Scientist: The target is a DUF3006 domain-containing protein from Halobacteria: MSDGTYTATVDRIEEGIAVCLLESEGEVIDERRLDAGELPDDCGEGTVLEIELRNDEVVALTPDRGESERRRERAQSRFDRLSRRPDEER

The starting nanobody, numbered sequentially along its chain: QVQLQESGGGLVEAGGSLRLSCLGSGLPLRGLGVGWFRQAPGKEREFVASISSDGGTTNYADSVKGRFTISRDNAKNTVYLQMSSLKPEDTAVYYCAGVDYFNNVVWGQGTQVTVSS

This is the structural model for those sequences.
Amino acid sequence: MSDGTYTATVDRIEEGIAVCLLESEGEVIDERRLDAGELPDDCGEGTVLEIELRNDEVVALTPDRGESERRRERAQSRFDRLSRRPDEER
Amino acid sequence: QVQLQESGGGLVEAGGSLRLSCLGSGLPLRGLGVGWFRQAPGKEREFVASISSDGGTTNYADSVKGRFTISRDNAKNTVYLQMSSLKPEDTAVYYCAGVDYFNNVVWGQGTQVTVSS
């Protein structure tokens, strides 16, 4: 991977390993496996990080709490539309 | 891959109670919104209840408000629907659904709830 900062999602944490999916333009382009103890506070599964890569290695992790919240709101909106309640659709 | 599995359905008399469970298998439910839906024979699937990723926001269909409660236990990777004061009109197959972080809907296979008069 090129050096730089990438948006990532914590996909899962299993047996102390966090699998982070690196994203570009709405698609998963790579993954990194990290010790779960390296995650910032309150960054569990389903949360968004900014990951800095240098020489194909993770050198920094920064929580993106704003994007994490926006994704939760979008998921709620999708569930609301699935209800098929006529007064909530346009 | 991700899967949701409902359990807890069954036959119950009107006025009774049931608790449904939705277990994430390969889908960590923490960080995701989860909802319950139901489909009665001859009708379209309808929304029942939803719970936000942190459990702080819940929504209910008007037909179940005051009778049903949605909750979550992230340590067990499970979302619950506590149903009380059940009516024959609540008879349906109940489905849970989750939305993954790419905004895809994942459905369970459903659990039958039958309320006799």

Colleague: All structures and binding outcomes here are computed predictions, not experimental measurements.

Scientist: What happens with S50N and S52Y in the binder's CDR2, plus V99A in CDR3?

Colleague: The variant ranks lower than the starting design, our incumbent, and cannot be placed reliably on the target. Neither serine has a consistent contact, but V99 nestles against the target's helical A75, R78 and F79. Alanine may underfill that spot, though any of the mutations could be responsible.

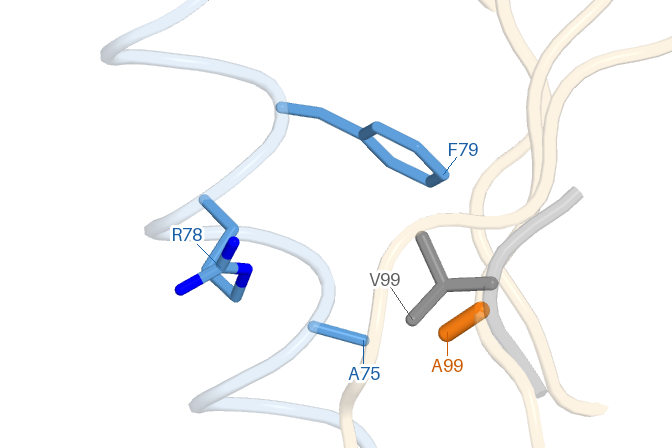
V99A is shown by the target's A75, R78 and F79, with the old side chain gray, the new one orange and target residues blue. The close-ups each come from a single predicted structure, whose polar contacts are dashed; some don't hold up in repeat predictions, and the text doesn't count them.

Scientist: What about S53P in CDR2 with Y101H in CDR3?

Colleague: Computed binding goes down, with no dependable pose. The incumbent's Y101 lies against the target's T9 and hydrogen-bonds to D11, while S53 has no regular partner. Histidine shortens the reach and proline restricts the backbone, but their effects can't be separated here.

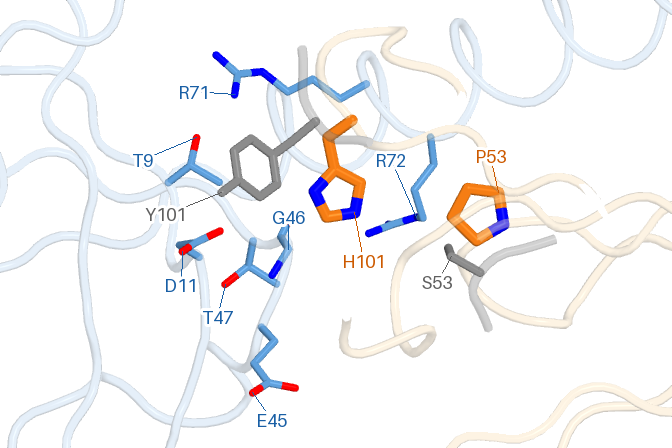
Y101H and S53P are overlaid on the earlier pose, near the target's T9, D11, E45 and R72.

Scientist: And G35F in CDR1 with V105Q in CDR3?

Colleague: The pair is predicted to be damaging, and the pose becomes uncertain. G35 only grazes the target's F79, so there may be no room for a ring. Glutamine also puts a polar group where V105 meets the target's R78 and L82.

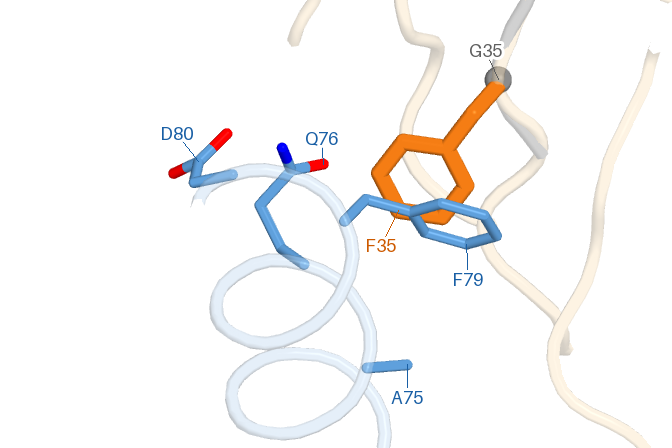
G35F is overlaid on the earlier pose, beside the target's A75, Q76, F79 and D80.

Scientist: How do G35R, S52D and Y101S fare?

Colleague: They rank lower, with no trustworthy placement. Serine gives up the ring that reaches the target's T9 and D11, and arginine brings bulk and charge near its F79. Either could hurt, as could the new charge at 52.

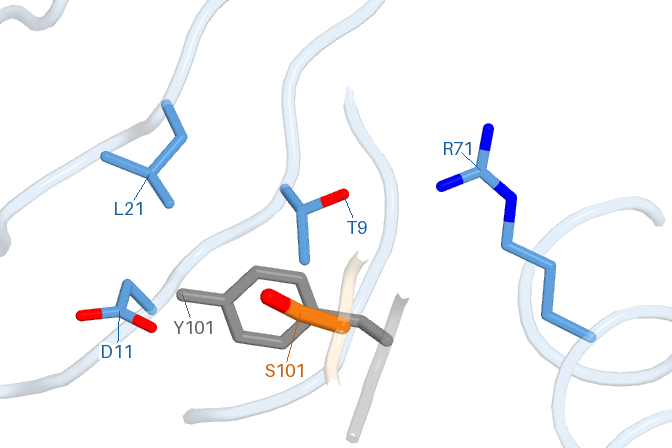
Y101S is shown with the target's T9, D11, L21 and R71.

Scientist: Suppose we take G35D, G98R and Y101A.

Colleague: Predicted binding falls, and the pose is unresolved. Both binder glycines skim the target's F79, so charged replacements may crowd a hydrophobic surface. Alanine also cannot make tyrosine's side-chain hydrogen bond to the target's D11.

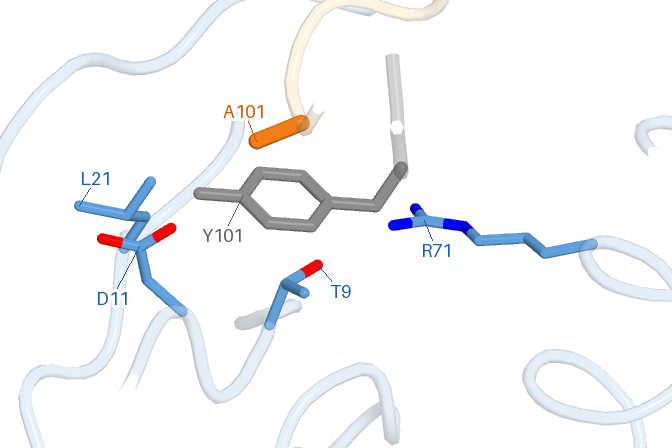
Y101A is overlaid on the earlier pose, with the target's T9, D11, L21 and R71.

Scientist: What does V99S do alone?

Colleague: It is predicted to be damaging, enough by itself to leave the pose in doubt. Serine is smaller and more polar than valine, which suggests that the target's A75, R78 and F79 need a substantial nonpolar partner.

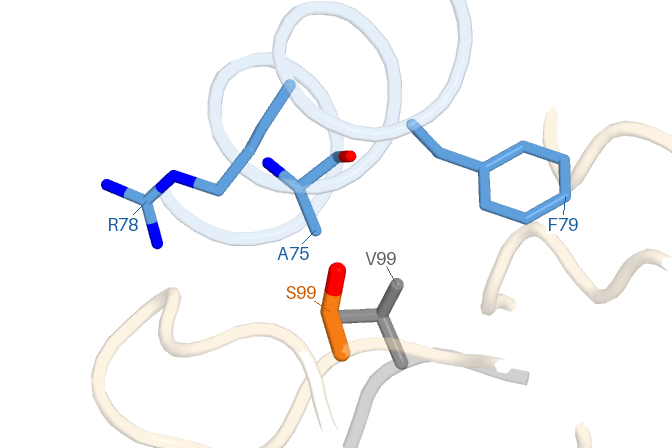
V99S is shown against the target's A75, R78 and F79.

Scientist: How about R30W in CDR1 with N103F in CDR3?

Colleague: This variant ranks lower and has no convincing pose. Tryptophan cannot keep R30's salt bridge to the target's E45. N103 only brushes the target's R74, A75 and R78, where phenylalanine may fit poorly. Neither is isolated.

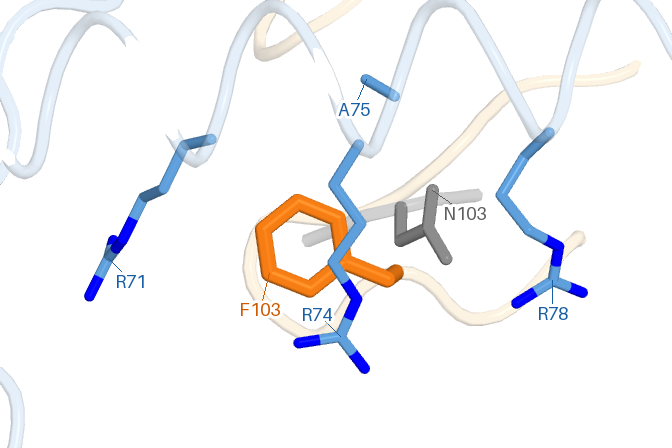
N103F is shown near the target's R71, R74, A75 and R78.

Scientist: And P28T and R30S in CDR1, together with Y101H?

Colleague: They are predicted to be tolerated, ranking about level, so the incumbent stays. T28 leaves the target's E45 and lightly touches D11 and R12. S30 replaces the E45 salt bridge with a hydrogen bond, and H101 keeps T9 but loses the bond to D11. So the salt bridge seems dispensable here, and S53P becomes the likelier culprit in its earlier pairing with Y101H.

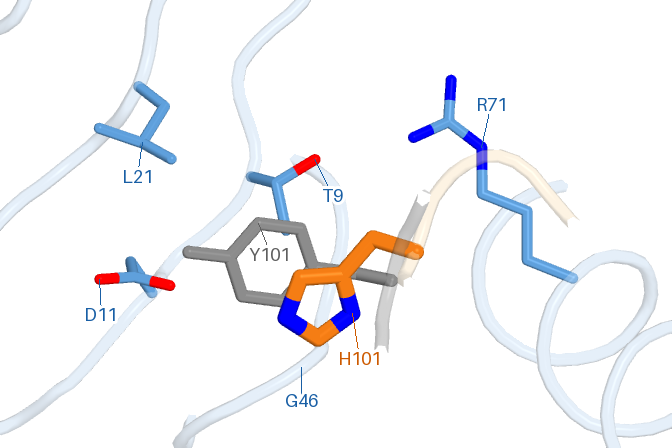
Y101H is shown with the target's T9, D11, L21, G46 and R71.

Scientist: What if R30S comes with S50W and V99N?

Colleague: Computed binding drops, and no reliable pose emerges. Since R30S can be accommodated, suspicion falls on the bulky tryptophan or the polar asparagine. The latter would fit the inference that the target's A75, R78 and F79 prefer a hydrophobic residue at 99.

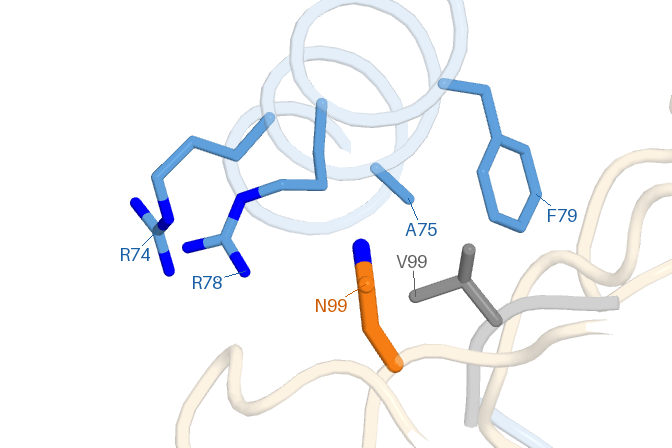
V99N is shown beside the target's R74, A75, R78 and F79.

Scientist: What comes of P28G, G33P and V34M, all in CDR1?

Colleague: They are predicted to be advantageous, and this variant becomes the incumbent. G28 trades proline's contact with the target's E45 for a backbone hydrogen bond to D11. Where G33 only grazed F79, P33 rests against the target's A75, Q76 and F79. M34 stays as marginal as valine, and the binder's N103 gains contact with R74. Proline plausibly adds nonpolar surface and stiffens the loop, though the credit is shared.

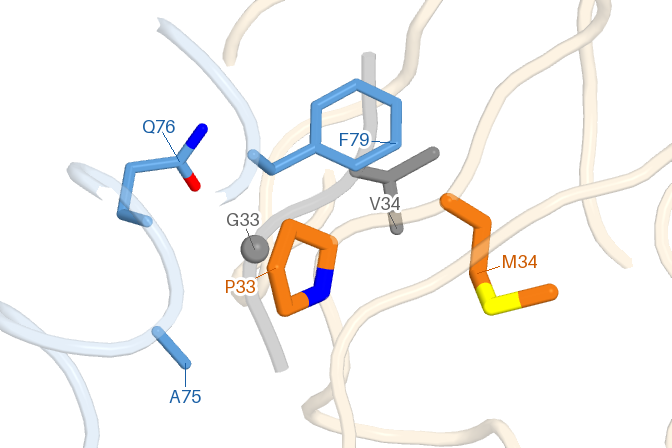
G33P and V34M are shown by the target's A75, Q76 and F79.

Scientist: From there, what about S50I with G98N in CDR3?

Colleague: The pair ranks lower, and the pose moves. Isoleucine touches the target's F79, as S50 does in this incumbent, while N98 loses glycine's faint contact with it. The binder also loses P33's contact with Q76 and Y101's packing against D11. Larger side chains may disturb the fit around F79.

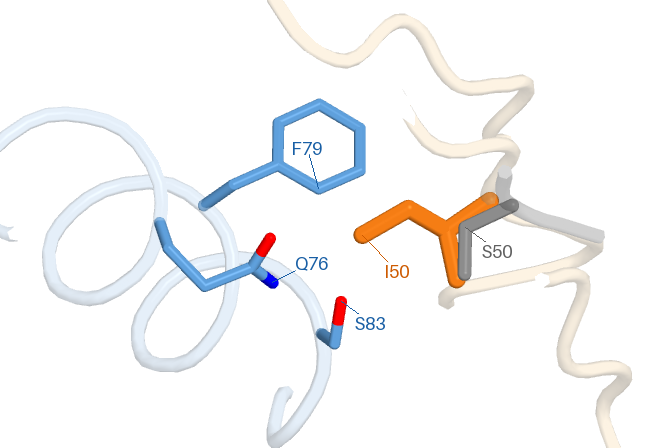
S50I is shown with the target's Q76, F79 and S83.

Scientist: And F102S by itself, in CDR3?

Colleague: Predicted binding goes down. F102 covers the target's E23, G26 and V28, and serine holds none of them, so the broad ring appears to matter. The binder's L27 picks up the target's L21 and V28, but R30 loses its E45 salt bridge and approaches the like-charged R12.

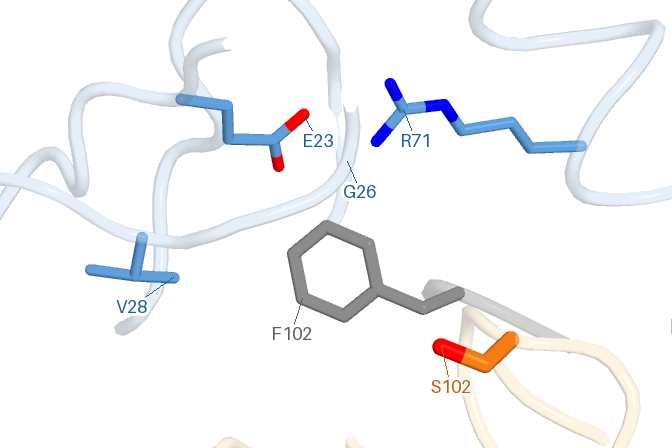
F102S is shown near the target's E23, G26, V28 and R71.

Scientist: How does G31S in CDR1 do with Y101H?

Colleague: It ranks higher, making this the new incumbent. S31 hydrogen-bonds to the backbone of the target's G46, where glycine had no stable contact. H101 still lies against T9 and D11, though without tyrosine's G46 contact or its bond to the D11 backbone. The serine's bond may explain the gain, but it isn't tested alone.

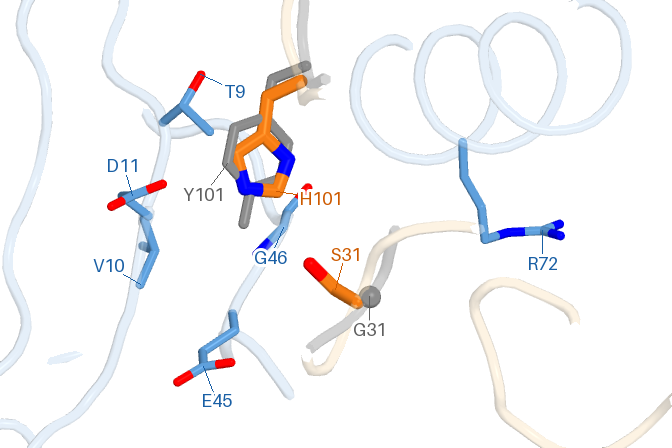
Y101H and G31S are shown with the target's T9, D11, E45 and G46.

Scientist: What does the reversion P33G do?

Colleague: Computed binding falls sharply, and the binder shifts. Glycine keeps only a trace of F79 from proline's contacts with the target's A75, Q76 and F79. The binder's S53 loses its backbone bond to Q76 and N103 loses R74, despite new contacts elsewhere. This isolates proline as important, probably for both fit and loop shape.

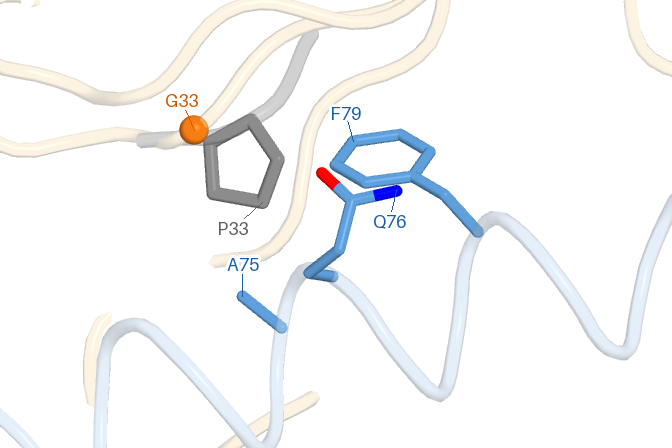
P33G is shown against the target's A75, Q76 and F79.

Scientist: What about the binder's G26D and G28K in CDR1, with V105E?

Colleague: The combination is predicted to be damaging. E105 keeps the target's R78 and L82 and adds a salt bridge to R78. K28 reaches the target's R12 and E45, while D26 has no lasting contact and H101 loses packing against D11. Losing flexible glycines or putting charge beside L82 might outweigh the bridge, but the contacts don't settle it.

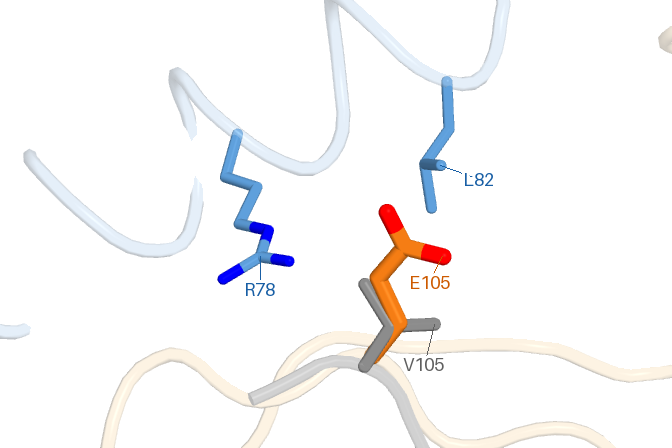
V105E is shown with the target's R78 and L82.

Scientist: And N104R in CDR3?

Colleague: It ranks far higher and takes over as the incumbent. Asparagine has no steady partner, whereas arginine hydrogen-bonds to the backbone of the target's G26. The binder's F102 gains G26 and E27, and R30 bonds to the I13 backbone, though H101 loses packing against D11. A long, positive side chain plausibly suits this acidic stretch of the target.

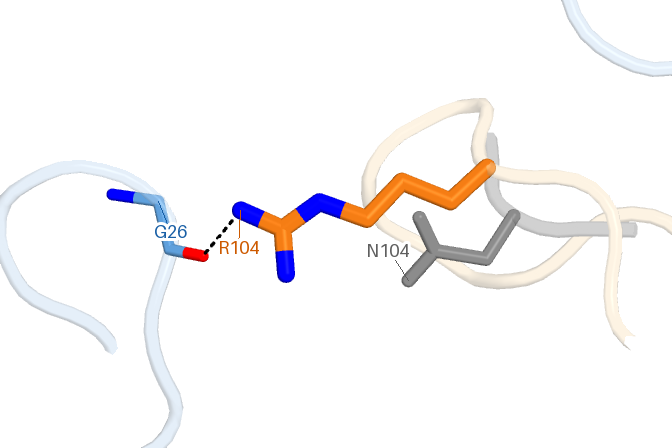
N104R is shown with the target's G26.

Scientist: What happens with G28D and S53G?

Colleague: Predicted binding drops steeply. Aspartate gives up G28's backbone bond to the target's D11 and sits near the like-charged E45. The binder's bonds from R30 to I13 and from H101 to D11 also go. G53 keeps the backbone bond to Q76, so repulsion at 28 is the likelier cause, though unproven.

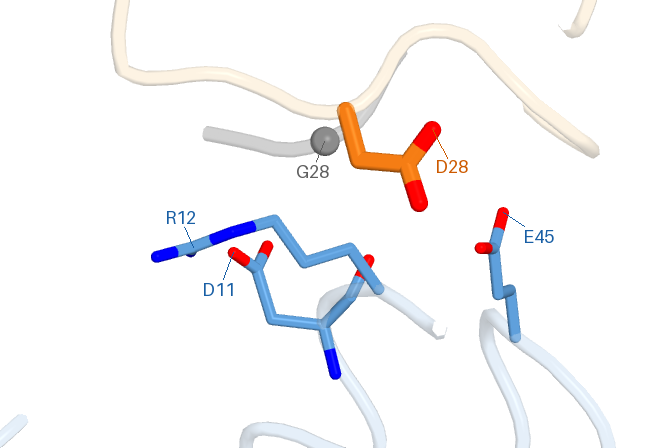
G28D is shown among the target's D11, R12 and E45.

Scientist: And P33K?

Colleague: That variant ranks far lower, with a displaced pose. Lysine keeps the target's F79 but loses A75 and Q76, and the binder's framework residues F37 and R45 lose P86. With both glycine and lysine faring badly, proline's compact, rigid ring seems to be what suits this helix.

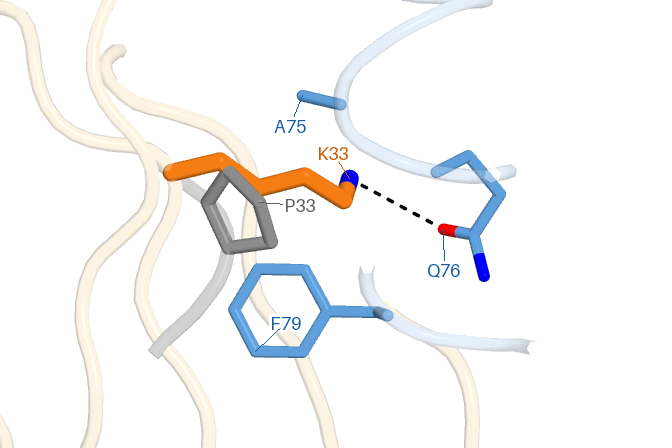
P33K is shown by the target's A75, Q76 and F79.

Scientist: Which design is best overall?

Colleague: The one carrying P28G, G31S, G33P, V34M, Y101H and N104R. It ranks far above the start, with a confidently predicted interface: QVQLQESGGGLVEAGGSLRLSCLGSGLGLRSLPMGWFRQAPGKEREFVASISSDGGTTNYADSVKGRFTISRDNAKNTVYLQMSSLKPEDTAVYYCAGVDHFNRVVWGQGTQVTVSS

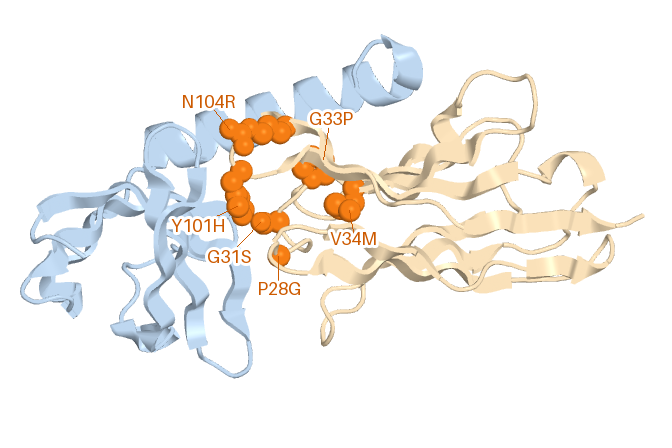
The final complex shows the target in pale blue and the binder in pale orange, with side chains that differ from the start as orange spheres.

Scientist: So what does this target want from a binder?

Colleague: The predictions favor close, nonpolar cover of its helical face around A75, F79 and L82. The binder supplies rigid P33 and hydrophobic V99, supported by V105 and the framework's F37 and W107.

Along the target's strands and loops, they favor an aromatic ring at binder position 102 over E23 and V28, and arginine at 104 reaching the G26 backbone. Histidine or tyrosine at 101 meets T9 and D11, glycine at 28 bonds to D11 through its backbone, and R30 and S31 engage E45.

They disfavor shrinking 102, a small or polar residue at 99, and replacing P33. Less certainly, since these mutations come in groups, they argue against an acid at 28 near the target's E45, and against bulk or charge at 35, 50 and 98 around its F79.